# Reading a nanobody interface on a DUF2187 protein

The target is a DUF2187 domain-containing protein from Bacillaceae, and the sequence here may be just one domain of it. The binding site spans several strands, their neighboring loops and the side of a helix.

Target sequence: MAKKNAKVGDLISFQRKDLLIEGEVVIVRDNSVIVKVSDEDKAKLDYETPRTVVKHSNYVIQPMVTA

Starting binder, a nanobody (VHH): QVQLVESGGGPVEAGGSLRLSCAASGRVSDNYRMAWFRQAPGKEREFLSVLDWYAGLSSIADSVKGRFTMSRDPAKITVYLQMNGLKPEDTAVYYCAAARRLRLSGYENPNKYDDWGQGTQVTVSS

Computed backbone of the complex, before any changes:
């Protein structure tokens, strides 16, 4: 089976600028996702908005927390 | 509940290396974050590194980047802190910490961690 891409609402982890970043998927594209990061991480990354693009190869989908 | 036991501390000469271990026992979920902190006498607890257990991803504090690395052994629920090029200012009690569910944007804050080991003393002589 092909590796599963994240869906809208999933939490993912990835590295960016030597930081460990968690994001919530808001848009799924063919080759990437757009995620929302925290305001703290936005500030650490020096981004203008709390959204960023992550290629499907560059993240890990976090498992469901409550079960 | 997770019980954490640090080991590998002790005396070491400046320029030397140590590898600290933190073994976890009890129930460890895929959502665990594990971290290393240290506390020197008279100072606040300092963040050193964090590892996302499920993803296998880590981050190292800038103050020790290039000298310290964090890794894991997935076969044993154990994380390591490899410390190279040790200096007298690295003398401290080193703590392992774990959080079961942590929104990522606070992993430097010791208040975000639910479980702590007792600490292991590292003493670097000049």
């Amino acid at each position: 089976m092909a590796k599963k891409n994240a869906k809208v609402g999933d939490l993912i982890s990835f590295q960016r600028k030597d930081l460990l970043i968690e994001g919530e998927v808001v848009i799924v594209r063919d080759n990437s996702v757009i995620v929302k990061v925290s305001d703290e991480d936005k500030a650490k990354l020096d981004y203008e908005t709390p959204r960023t693009v992550v290629k499907h190869s560059n993240y890990v989908i976090q498992p469901m927390v409550t079960a | 509940q997770v019980q954490l036991v640090e080991s590998g501390g002790g005396p070491v000469e400046a320029g030397g290396s140590l590898r600290l271990s933190c073994a976890a026992s009890g129930r460890v979920s895929d959502n665990y974050r594990m971290a290393w902190f240290r506390q020197a006498p008279g100072k606040e607890r300092e963040f050193l590194s964090v590892l996302d257990w499920y993803a296998g991803l880590s981050s190292i504090a800038d103050s020790v980047k290039g000298r310290f690395t964090m890794s894991r052994d997935p076969a044993k629920i154990t994380v390591y802190l490899q410390m190279n090029g040790l200096k007298p200012e690295d003398t401290a009690v080193y703590y392992c910490a774990a959080a079961r569910r942590l929104r990522l944007s606070g992993y430097e804050n010791p208040n975000k961690y639910d479980d702590w080991g007792q600490g292991t003393q590292v003493t670097v002589s000049s």

All structures and outcomes below come from computer models, and none has been checked by experiment. Residues are numbered sequentially along each chain, not by an antibody scheme, and belong to the binder unless marked as the target's. Each mutant is made from the baseline, the best design so far, and its substitutions are kept only if it improves on that baseline.

## CDR1 and CDR3

Problem. D30, in CDR1, only grazes target P63. If D30T were made, would the binder be expected to lose grip?

Solution. No, its predicted grip stays about the same. T30 also just brushes that proline, so the charge here seems to matter little.

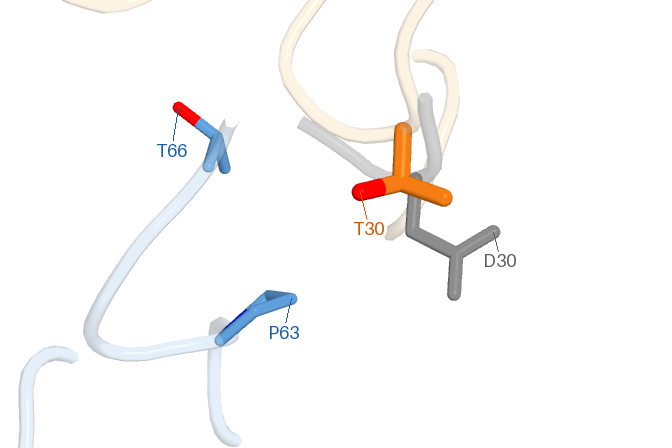
D30T near target P63 and T66, with the old side chain in gray, the new one in orange and target residues in blue. Here and below, any dashes link polar atoms that lie close in one sampled model; some don't hold up in repeat predictions, and the text doesn't count them.

Problem. R33, also in CDR1, forms a salt bridge with target E22. Can we order R33H without worrying about losing binding?

Solution. Yes, predicted binding holds roughly steady. The shorter H33 finds no lasting contact, which suggests that the salt bridge is dispensable.

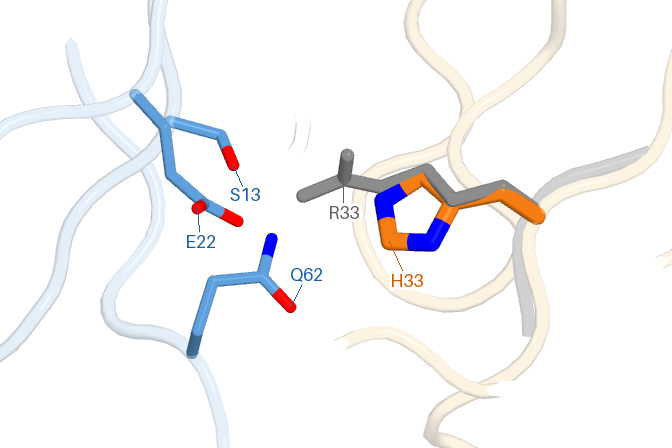
R33H with target S13, E22 and Q62.

Problem. S105, in CDR3, rests against target E40. Is S105G predicted to improve on the baseline?

Solution. No, the two are roughly equal. G105 skims target E22, S38 and E40. Gains and losses elsewhere may cancel: R101 settles against target E22, for example, while K65 loses its salt bridge to target D18.

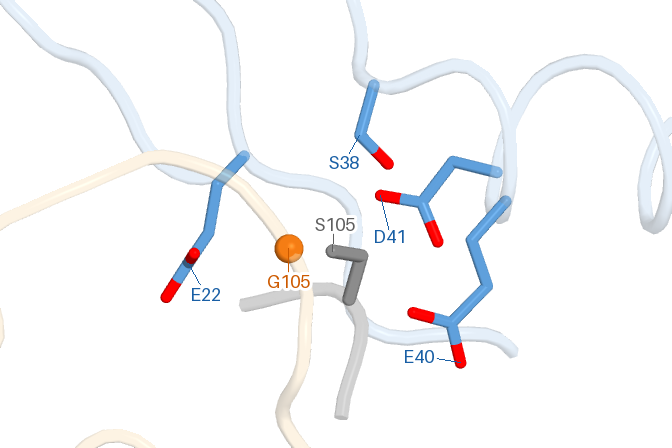
S105G with target E22, S38, E40 and D41.

Problem. R33 pairs with target E22, while E108, in CDR3, pairs with target K44 but lies near the like-charged target E40. Would R33H with E108Y loosen the modelled grip?

Solution. No, it stays much the same. H33 grazes target L20, and Y108 and L104 lean on target K44. New packing and less repulsion may offset the lost salt bridges.

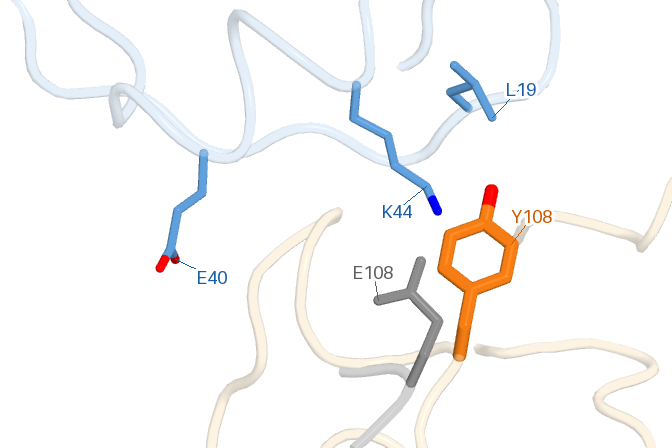
E108Y with target L19, E40 and K44.

## CDR2 and CDR3 around the target strands

Problem. Y107, in CDR3, lies against target L20 and hydrogen-bonds to its backbone, and E108 pairs with target K44. Can we order Y107H with E108Y and expect to keep binding?

Solution. No, predicted binding drops, and the model cannot place the binder reliably. E108Y was tolerated in the previous mutant, so suspicion falls on histidine, which lacks tyrosine's reach.

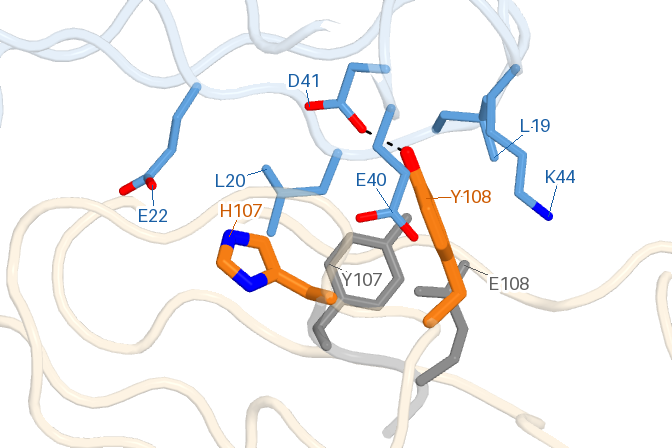
Y107H and E108Y with target L19, L20, E22, E40, D41 and K44.

Problem. L57, in CDR2, nestles against target S13, F14, Q15 and L20, and Y107 also holds target L20. Is L57H with Y107H a predicted improvement?

Solution. No, it is a step backward, with no dependable binding mode. Disturbing both partners of target L20 may be too much, but their effects cannot be separated.

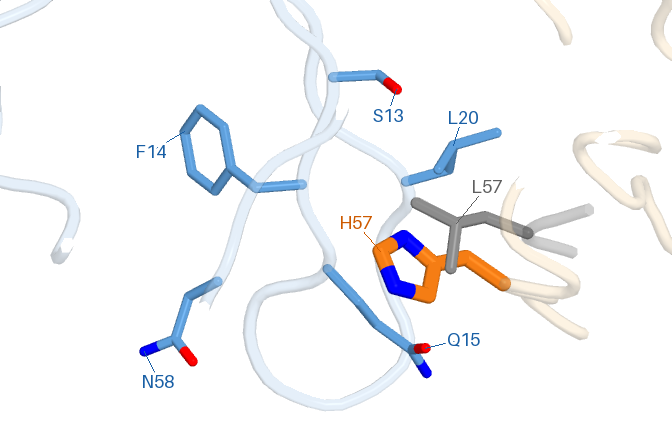
L57H with target S13, F14, Q15, L20 and N58.

Problem. S58, in CDR2, hydrogen-bonds through its backbone to target Q15. Would S58I be expected to cost grip?

Solution. No, the predicted grip is about unchanged. I58 keeps the bond, which needs no particular side chain, although D52 lets go of target S13 and L57 of target Q15.

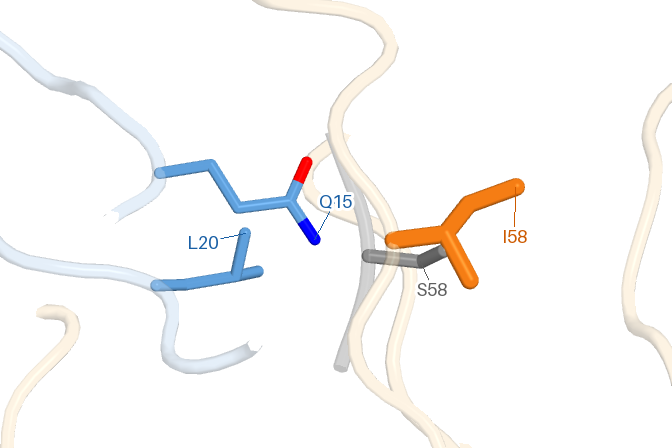
S58I with target Q15 and L20.

Problem. Y54, in CDR2, covers target V60 and P63, while Y107 grips target L20. Can we order Y54F with Y107M without fear for binding?

Solution. No, binding is predicted to fall, and the binder's placement becomes uncertain. Both hydroxyls are gone, as is the ring at 107. Neither substitution is isolated, but every mutant so far without Y107 has suffered.

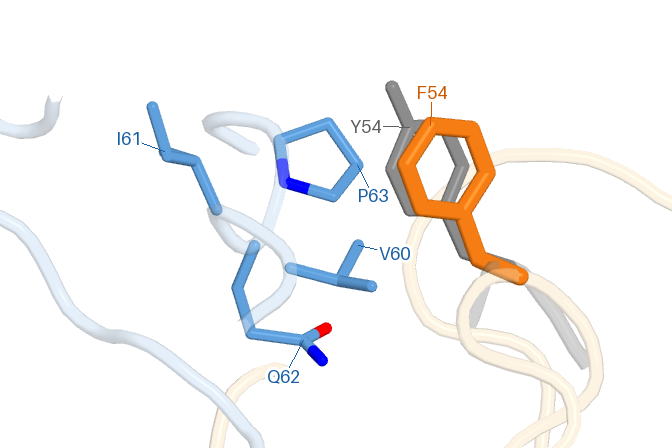
Y54F with target V60, I61, Q62 and P63.

Problem. D52, in CDR2, hydrogen-bonds to target S13 and Q62, and the S58 backbone to target Q15. Is D52N with S58T predicted to improve on the baseline?

Solution. Yes, it is an improvement, and both substitutions enter the baseline. N52 touches target L20 and hydrogen-bonds to target E22 and Q62, while T58 keeps the backbone bond. A neutral amide can donate a hydrogen bond to a glutamate that aspartate would repel. That is a plausible explanation, though T58 may contribute too.

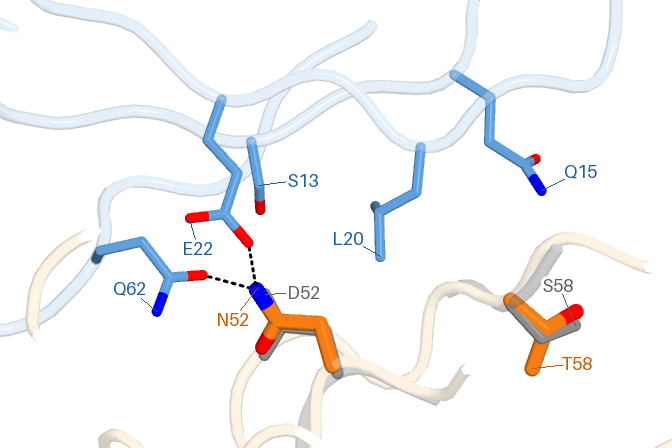
D52N and S58T with target S13, Q15, L20, E22 and Q62.

Problem. L57 still sits against target S13, F14, Q15 and L20. If L57H were now made alone, would the modelled grip loosen?

Solution. No, the predicted grip tightens, and H57 joins the baseline. It hydrogen-bonds to target S13 and lies against target S13, F14, Q15 and V60. A ring that both packs and bonds seems to suit this partly polar patch. Elsewhere, D30 gains a backbone bond to target Q62, and V50 meets target L20 as Y107 stops packing there. The earlier setback with L57H may therefore reflect Y107H or the older baseline.

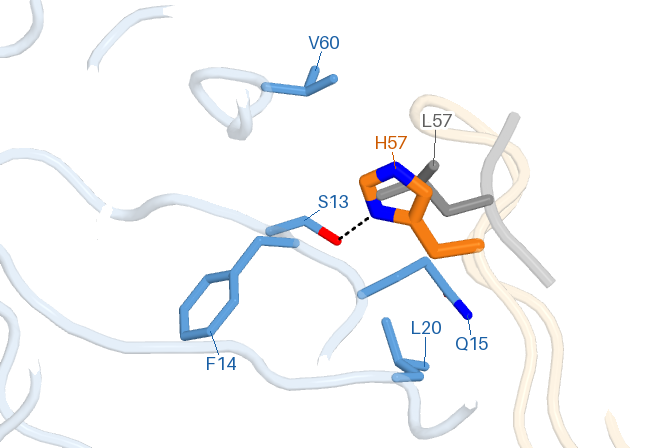
L57H with target S13, F14, Q15, L20 and V60.

## The target's C-terminal tail and helix

Problem. R33 pairs with target E22, and L102, in CDR3, touches target V65. Can we order R33H with L102D without worrying about binding?

Solution. Yes, predicted binding improves, and both are carried forward. H33 now packs and hydrogen-bonds with target E22. D102 lies along target M64, V65 and T66 and bonds to the V65 backbone, which leucine's side chain cannot do. R103 trades a salt bridge with target E24 for a bond to the target E22 backbone. R33H alone was neutral earlier, hinting at D102, but the baseline has changed and the credit remains shared.

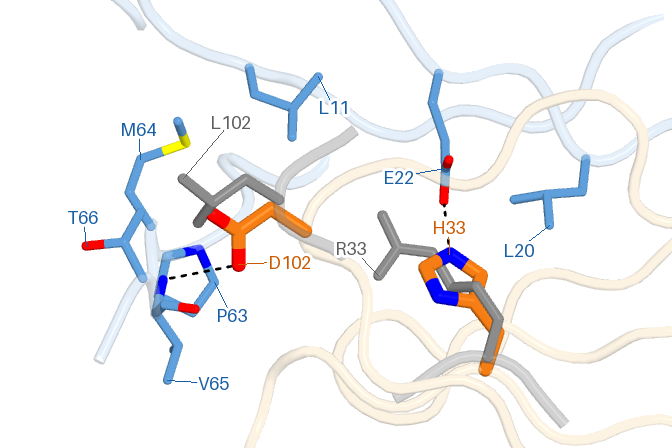
R33H and L102D with target L11, L20, E22, P63, M64, V65 and T66.

Problem. Y107 now hydrogen-bonds to target K44, which also pairs with E108. Is Y107H with E108Y a predicted improvement on this baseline?

Solution. No, it is a step backward. H107 bonds to target E22 instead, and Y108 rests on target E40 and K44. Losing both polar links to the lysine probably outweighs the added packing.

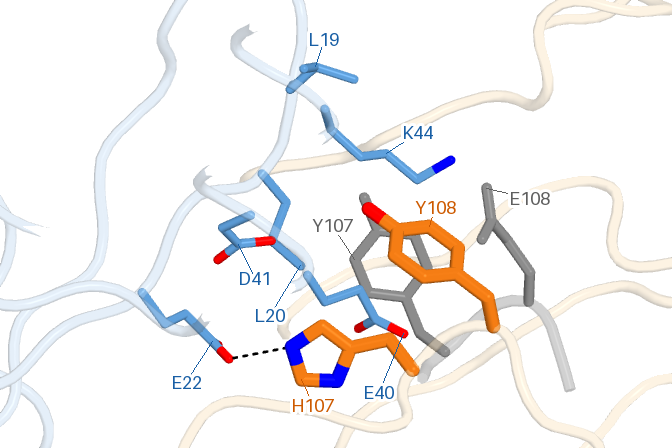
Y107H and E108Y with target L19, L20, E22, E40, D41 and K44.

Problem. D30 now rests on target P63 and bonds through its backbone to target Q62, while Y107 holds target K44. Would D30T with Y107H be expected to lose grip?

Solution. Yes, the predicted grip loosens greatly. The binder shifts, both new residues make only glancing contact, and D102 loses its bond to target V65. Giving up anchors in two loops may explain the size of the loss.

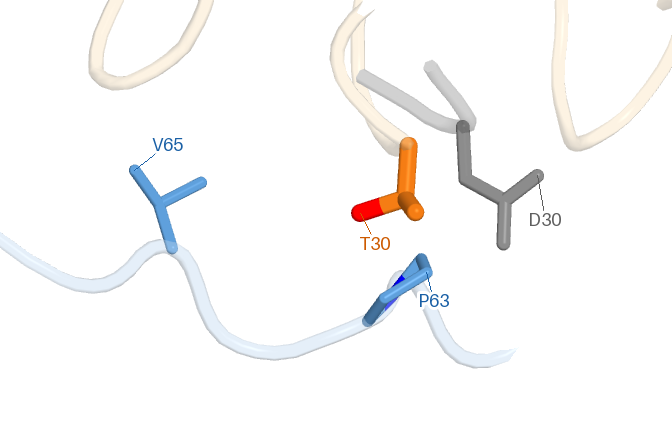
D30T with target P63 and V65.

Problem. S105 now only brushes target E40. Can we order S105G and count on binding?

Solution. No, predicted binding drops, although this substitution was once harmless. G105 grazes target E22 and E40, while D30 and D102 lose their hydrogen bonds to the target's tail. Glycine's flexibility may unsettle a CDR3 that now has more contacts to preserve.

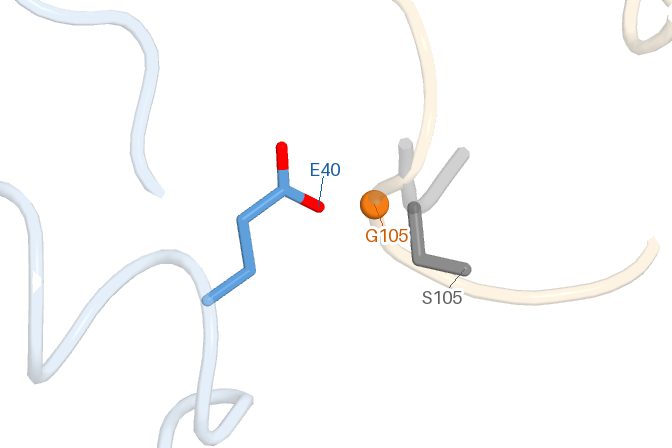
S105G with target E40.

Problem. A55, in CDR2, touches target V60, and E108 pairs with target K44. Is A55S with E108Y predicted to beat the baseline?

Solution. No, it falls behind. S55 keeps its contact and adds a hydrogen bond to target S13, but Y108 merely leans on target K44, and D30 loses its bond to target Q62. The missing salt bridge may be responsible, and the serine's own effect is unknown.

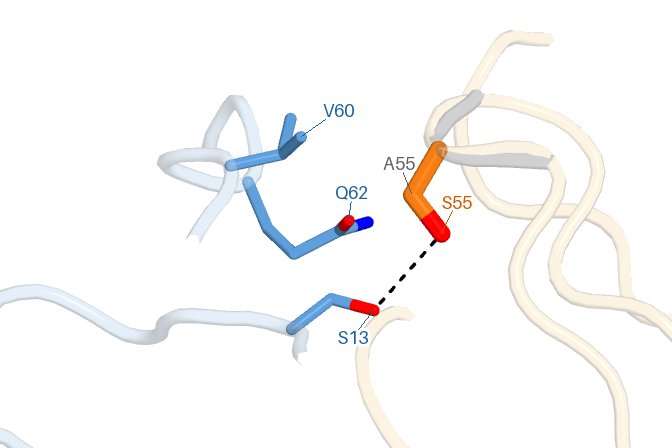
A55S with target S13, V60 and Q62.

## The central strands and the CDR3 flank

Problem. N52 touches target L20 and bonds to target E22 and Q62. H57 bonds to target S13 and packs there and on target F14 and V60. Would N52E with H57L loosen the modelled grip?

Solution. Yes, severely, and no trustworthy complex emerges. Leucine cannot make histidine's hydrogen bond, but earlier baselines managed with L57. The likelier problem is E52, an acid longer than the original aspartate, placed beside target E22.

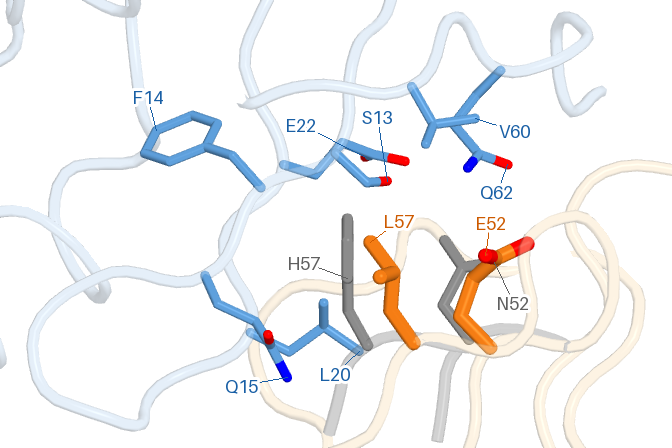
N52E and H57L with target S13, F14, Q15, L20, E22, V60 and Q62.

Problem. S105 skims target E40, and Y107 bonds to target K44. Can we order S105G with Y107H without sacrificing binding?

Solution. No, binding is expected to weaken. G105 makes little contact, H107 turns to target E22, and D30 and D102 lose their bonds to the tail. S105G alone cost those same bonds, so the histidine need not be the cause.

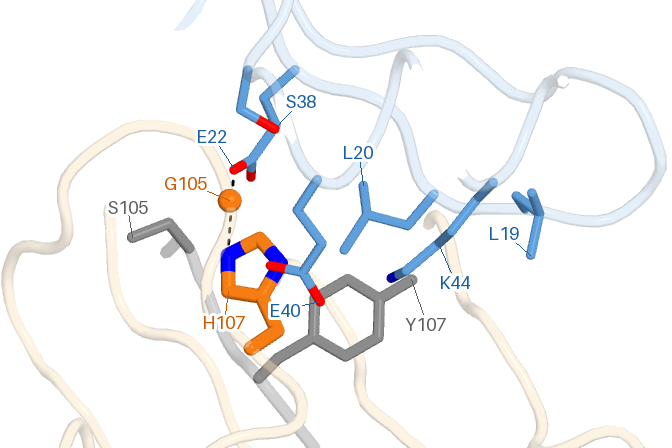
S105G and Y107H with target L19, L20, E22, S38, E40 and K44.

Problem. E108 is attracted to target K44 yet close to target E40. Is E108Y alone a predicted improvement?

Solution. No, it is a step backward. Y108 lies on target E40 without the salt bridge, and D102 loses its contact with target M64 and its bond to target V65. On this baseline, the attraction appears worth the nearby repulsion.

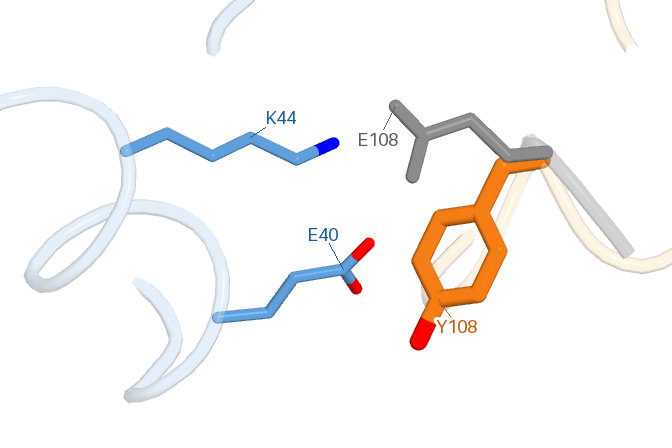
E108Y with target E40 and K44.

Problem. S105 grazes target E40, and E108 pairs with target K44. Would S105G with E108Y be expected to lose grip?

Solution. Yes, the predicted grip loosens. G105 stays marginal and Y108 covers target E40 and K44, but D30 and D102 again lose their bonds to the tail. Each substitution hurts alone, and the extra packing apparently cannot compensate.

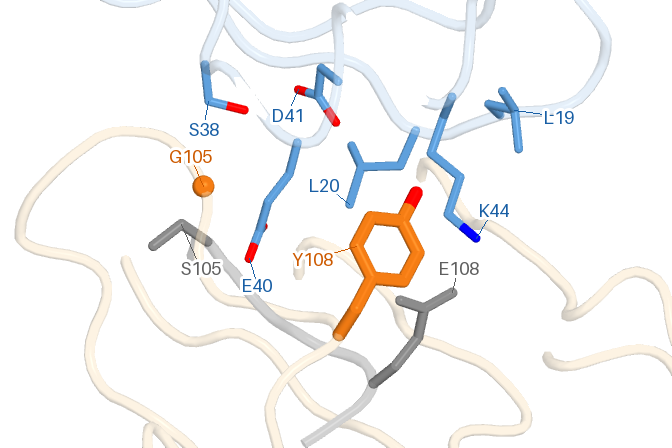
S105G and E108Y with target L19, L20, S38, E40, D41 and K44.

## What the target wants

The best design carries R33H, D52N, L57H, S58T and L102D. It is predicted to bind far better than the starting nanobody, and its interface is modelled with confidence.

Final sequence: QVQLVESGGGPVEAGGSLRLSCAASGRVSDNYHMAWFRQAPGKEREFLSVLNWYAGHTSIADSVKGRFTMSRDPAKITVYLQMNGLKPEDTAVYYCAAARRDRLSGYENPNKYDDWGQGTQVTVSS

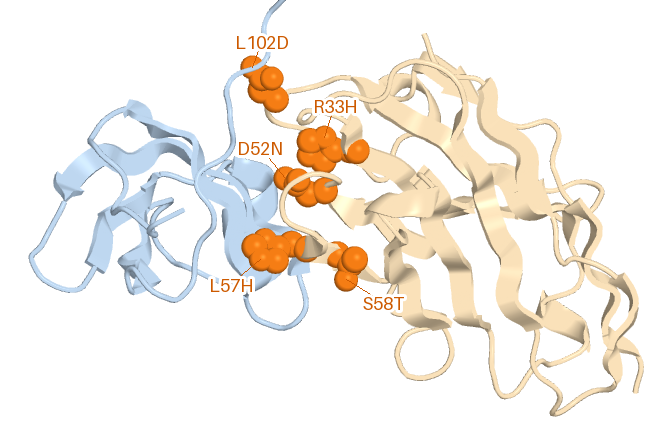
The final complex, with the target in pale blue, the binder in pale orange and side chains that differ from the start as orange spheres.

Along the target's strands, the predictions favor side chains that both pack and hydrogen-bond: a neutral amide at 52 for target E22 and Q62, and histidine at 57 for target S13. H33 also fits against target E22, though its own benefit is unproven. Y54 and A55 cover target V60, while T58, R103 and L104 make bonds involving backbone atoms.

At the target's tail, the predictions favor a short hydrogen-bond acceptor at 102 for the target V65 backbone, with D30 kept beside target Q62 and P63. At the helix, they favor Y107 and E108 holding target K44.

They argue against a long acid at 52 and against replacing Y107, although those changes were only tried alongside others. Once the other contacts are in place, they also disfavor glycine at 105 and tyrosine at 108, both of which seemed harmless on the starting design.